Side-chain changes in a nanobody designed against a DUF1428 protein

The starting design is a nanobody (VHH) that sets all three CDRs against a mostly helical face of its target, a DUF1428 domain-containing protein from Pseudomonadota. All structures and outcomes here are computed, and none has been checked by experiment.

Target sequence: MAYIDGFLIPVRNEDRETYKAHELKWWPFFRDLGAQTLVAGWGDDVPAGKQTDFHRAVDLKDGETVVLAWMTWPDKETRDKAYKSMEERSKDDPDMAPEAMPFDGRRMVWGGFAPLIQEG

Starting nanobody: ELQLVESGGGLVQAGGSLTVSCAASGFTFSWYNMGWSRQAPGKERELVAAISYDGDTYYADTVKGRFTISRDNAKNTLYLQMNSLKPEDTAMYYCAAKSGWIYSWDLSRYFYWGQGTQVTVSG

A model of the two together, with the target as the first chain:
């Protein structure tokens, strides 16, 4: 069963294609380091909740859409090594400058999840 | 090669003040979130202060109001001003860094660490 990185990302509507291009630029790097899948969904039918919801999870602003994304790995060790390699390769890359990100990293929600159920 | 080198540790009397610094090289300093952690003998390492690439700060409750983190991007240097020091502040203090797009005050998110500088508070 796969180890999972999960993301909720607030993205400005006008930055949708820039966000897609950013993710696709870095996907081969992660794939070559052992990542198995990358899925990103653009919020389309995301209901408001009484106590909480996806919008509140990322402090969504007017003119933004929430992205639900995940990346899968064969195990946590492979994933951890890949993130270290990413840090080393990107430390002076202008495309990894915080102001070059096509979203506000302060409001990104991110975490690693041990596999619980995998069907398909 | 990315390097973080701490300095300025030493022996200080309780109630005193001390500034520790961290010289950074091998990466674009202004793109990075920086932090100070400490480890006392027999204890787990803890994050005491952090500063984002754009100047937002975090302080642990045990040091809030007494410690001030700052950065000088022109000198690639991180600082921790420690005032009103207590014997329980005695620890090895470590500089830490992570990419500016990672916003978490969790120690497990810092990828780069210095060798540490010892701060000892007597009395």
């Amino acid at each position: 069963m796969a180890y999972i990185d999960g993301f909720l990302i607030p993205v400005r509507n006008e930055d949708r294609e820039t966000y897609k291009a950013h993710e696709l630029k870095w996907w081969p790097f992660f794939r070559d380091l052992g990542a198995q899948t990358l899925v990103a969904g653009w919020g389309d039918d995301v209901p408001a909740g009484k106590q909480t919801d996806f919008h509140r999870a990322v402090d969504l602003k007017d003119g933004e859409t929430v992205v639900l994304a995940w990346m899968t790995w064969p195990d946590k060790e492979t994933r951890d090594k890949a993130y270290k390699s990413m840090e080393e390769r990107s430390k002076d890359d202008p495309d990894m400058a915080p102001e070059a990100m096509p979203f506000d990293g302060r409001r990104m929600v991110w975490g690693g999840f041990a596999p619980l159920i995998q069907e398909g | 090669e990315l390097q973080l080198v701490e300095s300025g540790g030493g022996l200080v009397q309780a109630g005193g003040s001390l500034t520790v610094s961290c010289a950074a090289s091998g990466f674009t300093f202004s793109w990075y979130n920086m932090g100070w952690s400490r480890q006392a003998p027999g204890k787990e390492r803890e994050l005491v202060a952090a500063i984002s690439y754009d100047g937002d700060t975090y302080y642990a409750d045990t040091v809030k109001g007494r410690f001030t983190i700052s950065r000088d991007n022109a000198k690639n240097t991180l600082y921790l001003q420690m005032n009103s020091l207590k014997p329980e502040d005695t620890a090895m203090y470590y500089c830490a860094a992570k990419s500016g797009w990672i916003y978490s005050w969790d120690l497990s998110r810092y990828f780069y660490w210095g060798q540490g500088t010892q701060v000892t508070v007597s009395g």

Numbering runs sequentially along each chain, with no antibody scheme. In CDR1, F27, T28, W31 and Y32 gather around target K91 and the stretch after it. In CDR2, Y53 rests on target P98, while D54 and D56 form salt bridges with target R106. In CDR3, W101 lies among target methionines, I102 and R109 meet target W110, and S99, F111 and Y112 surround target E87. Each step is made on the best design so far, called the reference, and compared with it.

The first step, D56R/Y112V, scores far below the reference. The variant cannot be placed reliably, so only the old contacts offer clues. Arginine puts a positive charge where D56 paired with target R106, and valine lacks the hydroxyl with which Y112 can bond to the backbone of target E87 and E88. Either could be costly.

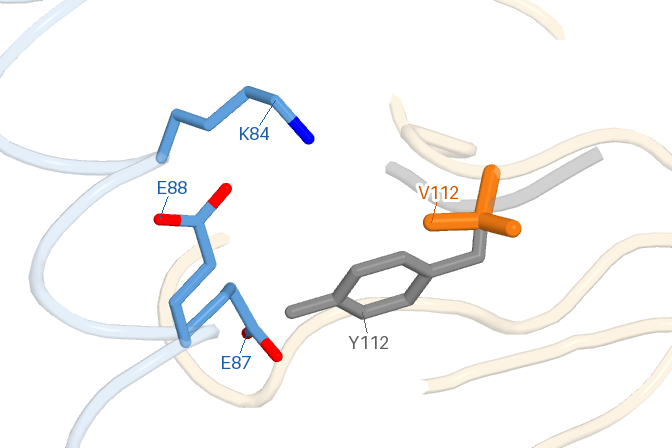
Y112V laid onto the earlier pose near target K84, E87 and E88, with the old side chain gray, the new one orange and target residues blue. Throughout, dashed lines are the polar contacts of just the one model drawn; the discussion ignores those that don't recur across predictions.

F27V/D56N is predicted to be deleterious, and its binding mode is uncertain. Valine offers target K91 less surface than the F27 ring, while asparagine keeps the shape of D56 but gives up the charge that attracts target R106. The two effects cannot be separated.

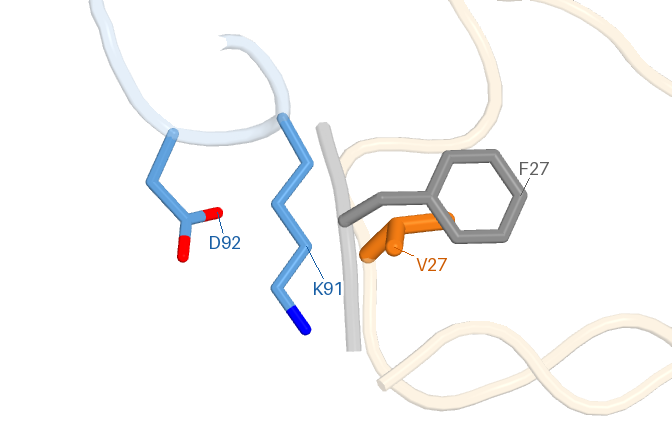
F27V beside target K91 and D92.

G26N scores about level with the reference and is not kept. Glycine only grazes target K91 and D92, and asparagine just brushes K91, which suggests a position on the rim of the interface.

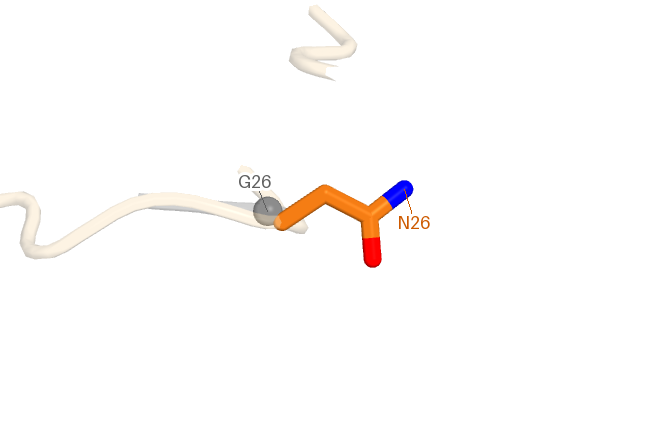
G26N, with no target residue close enough to draw.

With W31S, the design scores below the reference. The tryptophan spreads across target K91, D92, D93, P94, A97 and P98. No dependable pose emerges with serine, but so small a side chain probably leaves much of that surface uncovered.

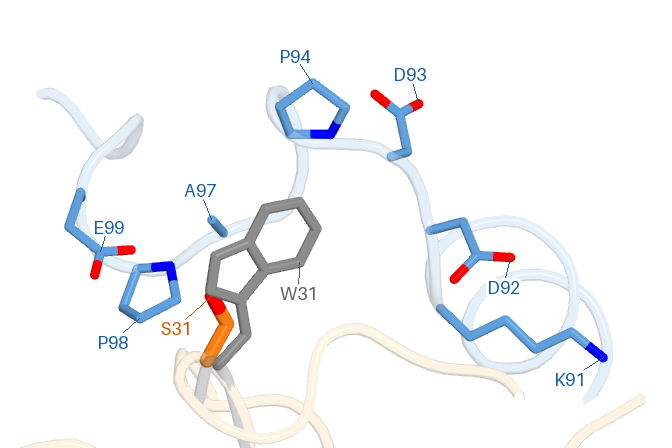
W31S against the target stretch from K91 to E99.

R109L is predicted to be neutral. Leucine still leans on target W110 and removes a positive charge near target R79. Elsewhere, binder Y32 gains a hydrogen bond and packing with target E87, while binder I102 loses target W110. These shifts may cancel, and R109 stays.

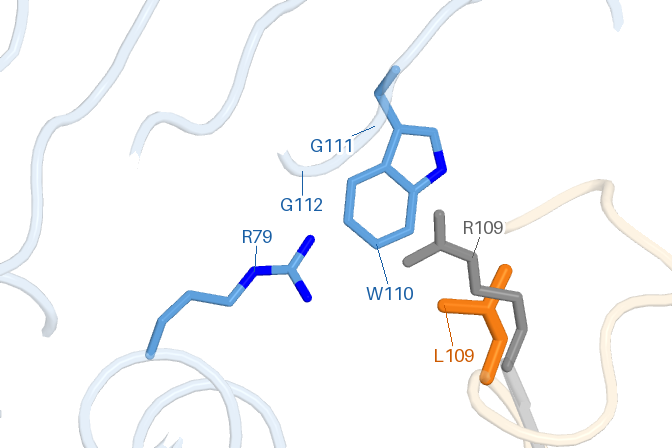
R109L near target R79 and W110.

W31L/Y103F scores below the reference and yields no trustworthy placement. Leucine is hydrophobic but lacks the broad face that W31 lays on the target loop. Phenylalanine removes the hydroxyl from a ring that touched target G105 and R106. Given the serine result, position 31 is the likelier cause, though this step does not isolate it.

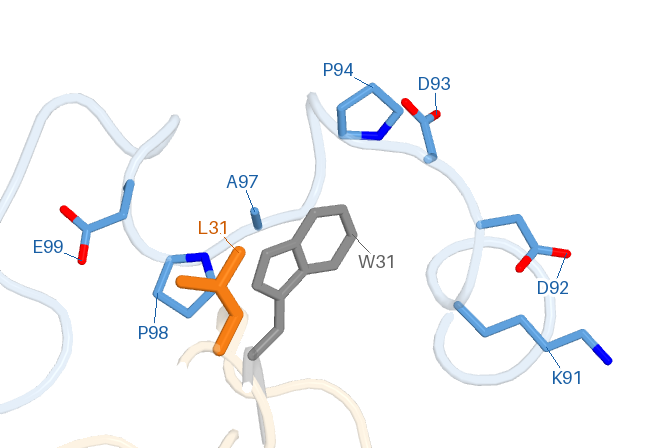
W31L with target K91, P94, A97 and P98 among its neighbours.

The pair Y53R/Y112F is predicted to be deleterious. Y53 lay against target P98, and aromatic rings generally suit proline better than a flexible, charged chain does. Phenylalanine at 112 cannot make side-chain hydrogen bonds to the backbone of target E87 and E88. Both explanations are inferences, since the new complex is poorly defined.

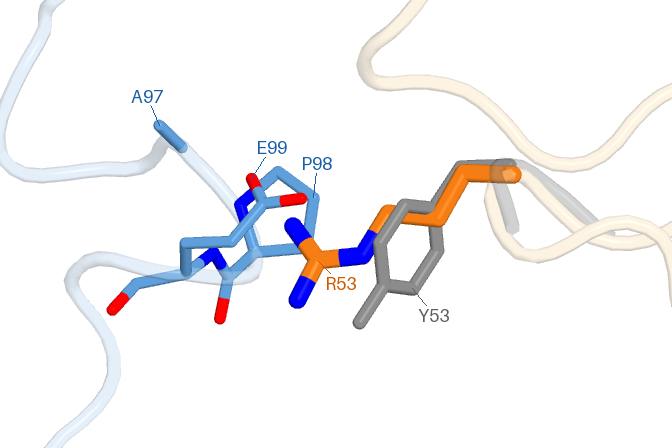
Y53R laid onto the earlier pose, beside target A97, P98 and E99.

Next comes G26D/Y32Q, which scores below the reference. The new contacts are unknown, but G26 was marginal to the interface, whereas Y32 lay against target K91. Glutamine may be a poor substitute for a flat ring along the hydrocarbon part of that lysine.

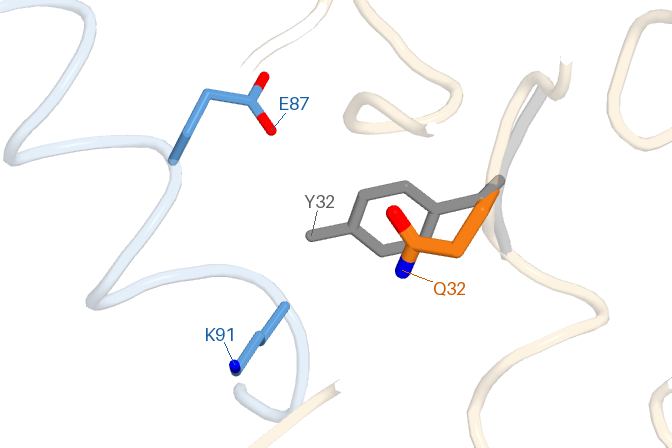
Y32Q near target E87 and K91.

G26Y/F111D is predicted to be deleterious, with no settled pose. F111 rested on target K84 and E87, so aspartate would bring a negative charge close to that glutamate. A bulky tyrosine in place of glycine could also disturb CDR1.

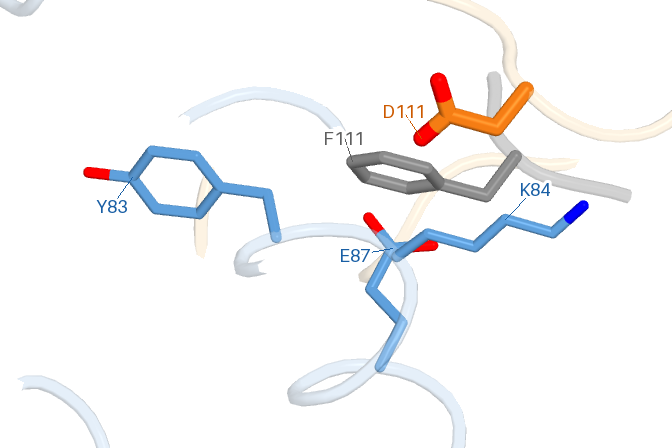
F111D beside target Y83, K84 and E87.

On its own, Y53N scores below the reference. The variant's position on the target is unclear, but the simplest reading is that a short amide cannot cover target P98 as the ring does.

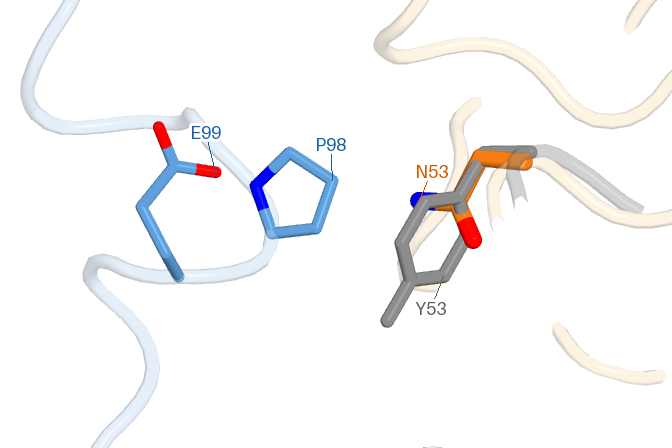
Y53N next to target P98 and E99.

Y103W is predicted to be neutral and is not carried forward. The larger ring trades target G105 and R106 for target M108. Binder Y32 picks up a hydrogen bond to target E87, and binder Y112 loses its bond to the backbone of target E88. The extra bulk seems to rearrange contacts without a net gain.

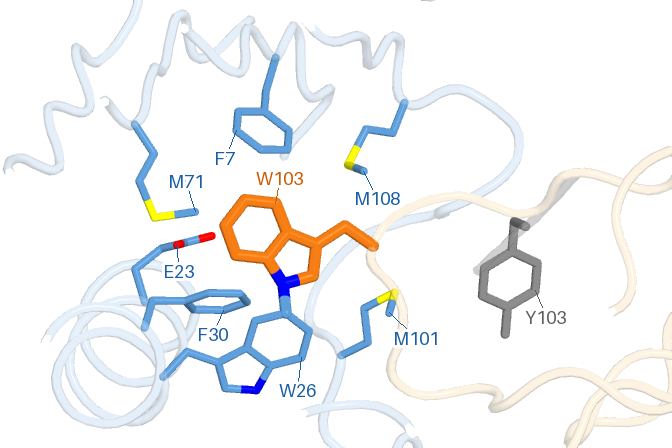
Y103W, with the old binder laid onto the new pose, near target W26, F30, M101 and M108.

Y32F scores above the reference and is carried forward. The ring keeps its contact with target K91 and now also meets target S90, although binder Y112 loses its hydrogen bond to the backbone of target E88. Only a hydroxyl has been removed, so this site appears to prefer a plain nonpolar ring, perhaps because it can settle against the helix without burying a polar group. That also fits the result with glutamine.

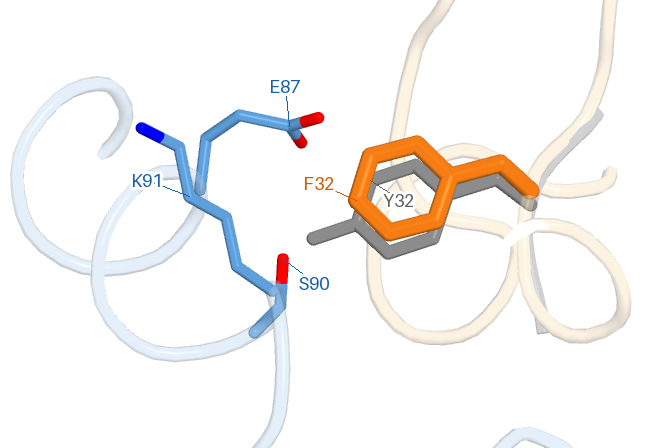
Y32F among target E87, S90 and K91.

Made on the F32 reference, W31V is predicted to be deleterious. Valine holds on to target A97 and P98 but no longer reaches target K91 through P94. Binder Y112 gains hydrogen bonds to the backbone of target E87 and E88, apparently too little to compensate.

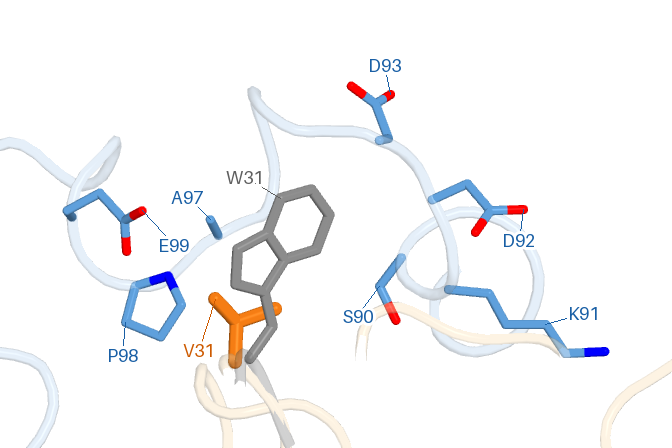
W31V facing target K91, D92, D93, A97 and P98.

Y53T/F111L scores far below the reference, and no reliable complex is obtained. Aromatic rings disappear from separate patches, Y53 from target P98 and F111 from target Y83, K84 and E87. Thinning both at once may explain the size of the drop.

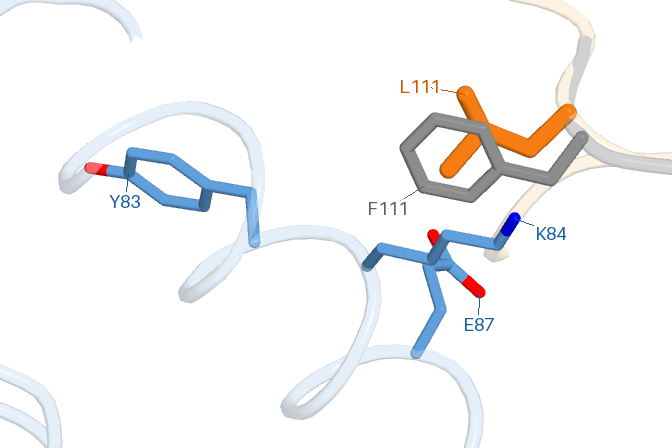
F111L beside target Y83, K84 and E87.

G26D alone scores much the same as the reference, so glycine stays. Either residue only skims target K91. Binder Y112 regains its bond to the backbone of target E88, while binder W101 loses touch with target M86. This tolerance points to Y32Q as the likelier problem in G26D/Y32Q.

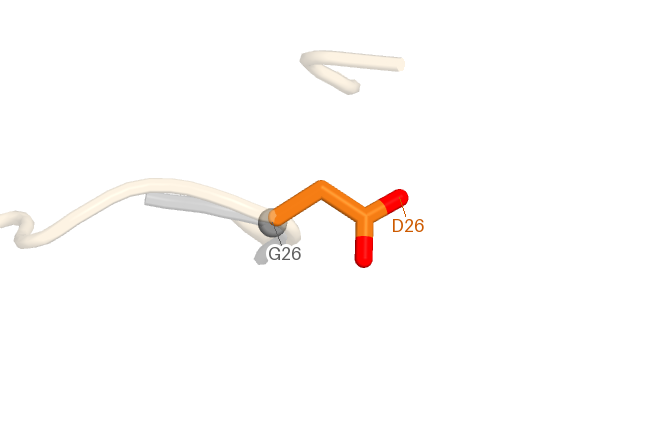
G26D, with no target residue within drawing distance.

W31N/F111P scores far above the reference and replaces it. Both side chains cover less of the target than before: N31 touches just target A97 and P98, and P111 keeps target E87 while releasing Y83 and K84. Elsewhere, binder K98 forms a salt bridge with target E87, and binder R109 is no longer close to the like charge of target R79.

Proline restricts the backbone and may hold CDR3 in a shape that pairs these charges better. N31 touches the same residues as the deleterious V31, so its contacts do not explain the gain. A polar amide may suit that spot better, or proline may outweigh a cost there. Neither change is tested alone, so the credit belongs to the pair.

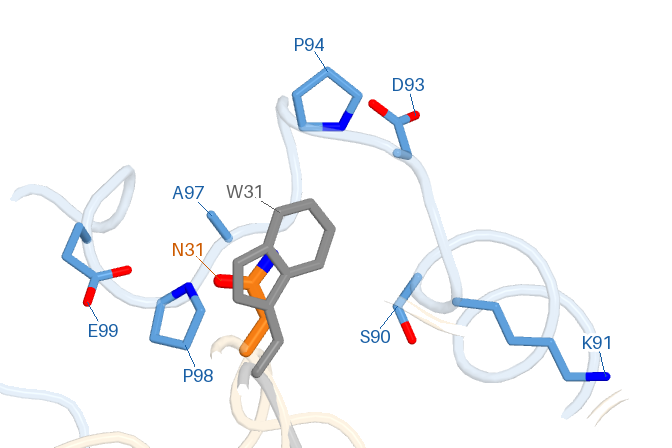
W31N alongside target K91, D93, P94, A97 and P98.

Y53W/Y103H is predicted to be beneficial, and both changes join the reference. W53 keeps target P98 and extends to target E99, consistent with the poor showing of every nonaromatic variant at 53. H103 stays against target R106 and adds a backbone hydrogen bond to target W110, which binder R109 now contacts as well. Either change, or both, could be responsible.

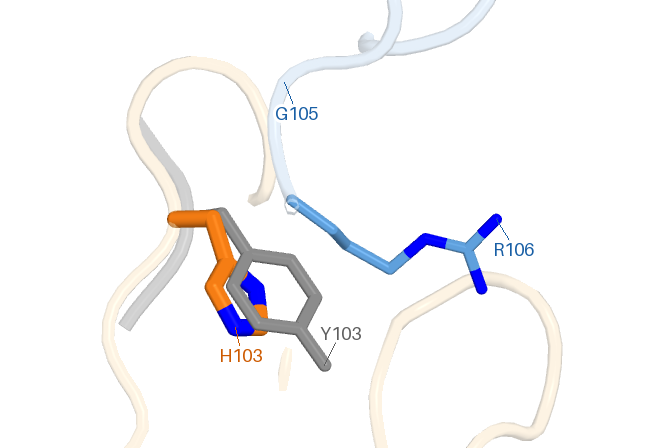
Y103H near target G105 and R106.

S99N/Y112W scores far below the reference and leaves the binding mode unresolved. S99 made a backbone hydrogen bond to target E87 and another hydrogen bond to target S90, in a space where asparagine may be too large. Y112 bonded to the backbone of target E87 and lay against target K91, an arrangement tryptophan is unlikely to reproduce.

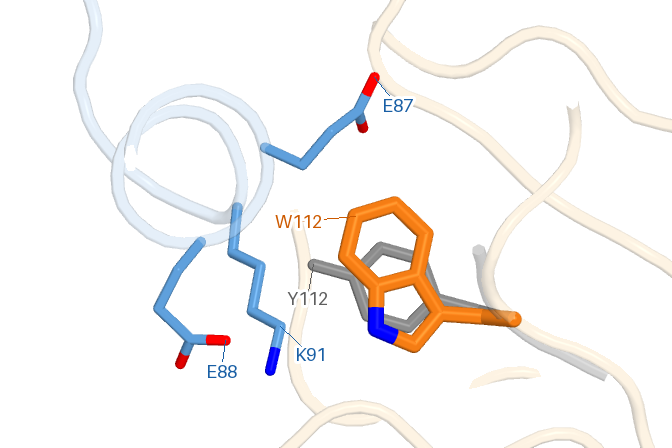
Y112W laid onto the earlier pose, near target E87, E88 and K91.

The best design overall carries W31N/Y32F/Y53W/Y103H/F111P. It scores far above the start, and its interface is predicted with confidence.

Final nanobody: ELQLVESGGGLVQAGGSLTVSCAASGFTFSNFNMGWSRQAPGKERELVAAISWDGDTYYADTVKGRFTISRDNAKNTLYLQMNSLKPEDTAMYYCAAKSGWIHSWDLSRYPYWGQGTQVTVSG

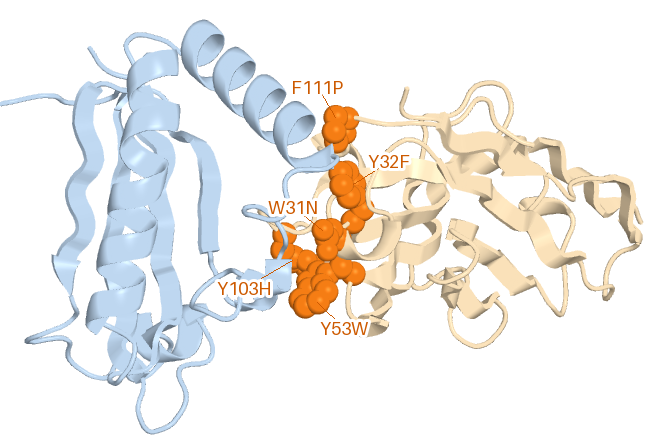
The whole final complex, with the target pale blue, the binder pale orange and side chains that differ from the start as orange spheres.

The predictions favor a binder that combines a hydrophobic anchor with a close fit along the target helix bearing E87, S90 and K91. In the final model, binder W101 sits among target H22, W26, F30, M86, M96 and M101, and binder I102 meets target Y83, M86 and W110, although neither position is varied here. Along the helix, the favored binder has phenylalanines at 27 and 32 against target K91, hydrogen bonds from the small S99 and from Y112, and a positive K98 opposite target E87.

Target P98 is best served by an aromatic ring at binder 53, with tryptophan favored alongside H103. Target R106 appears to want acidic neighbours: binder D54 makes the final salt bridge, and both pairs that replace D56 score lower. Binder positions 31 and 111 do best as asparagine and proline together, while every other variant that removes either ring scores lower.

The predictions argue against nonaromatic residues at 32 or 53 and, on the evidence of paired changes only, against replacing Y112 or placing like charges opposite target R106 or E87. Asparagine or aspartate at binder 26, tryptophan at 103 and leucine at 109 make little predicted difference.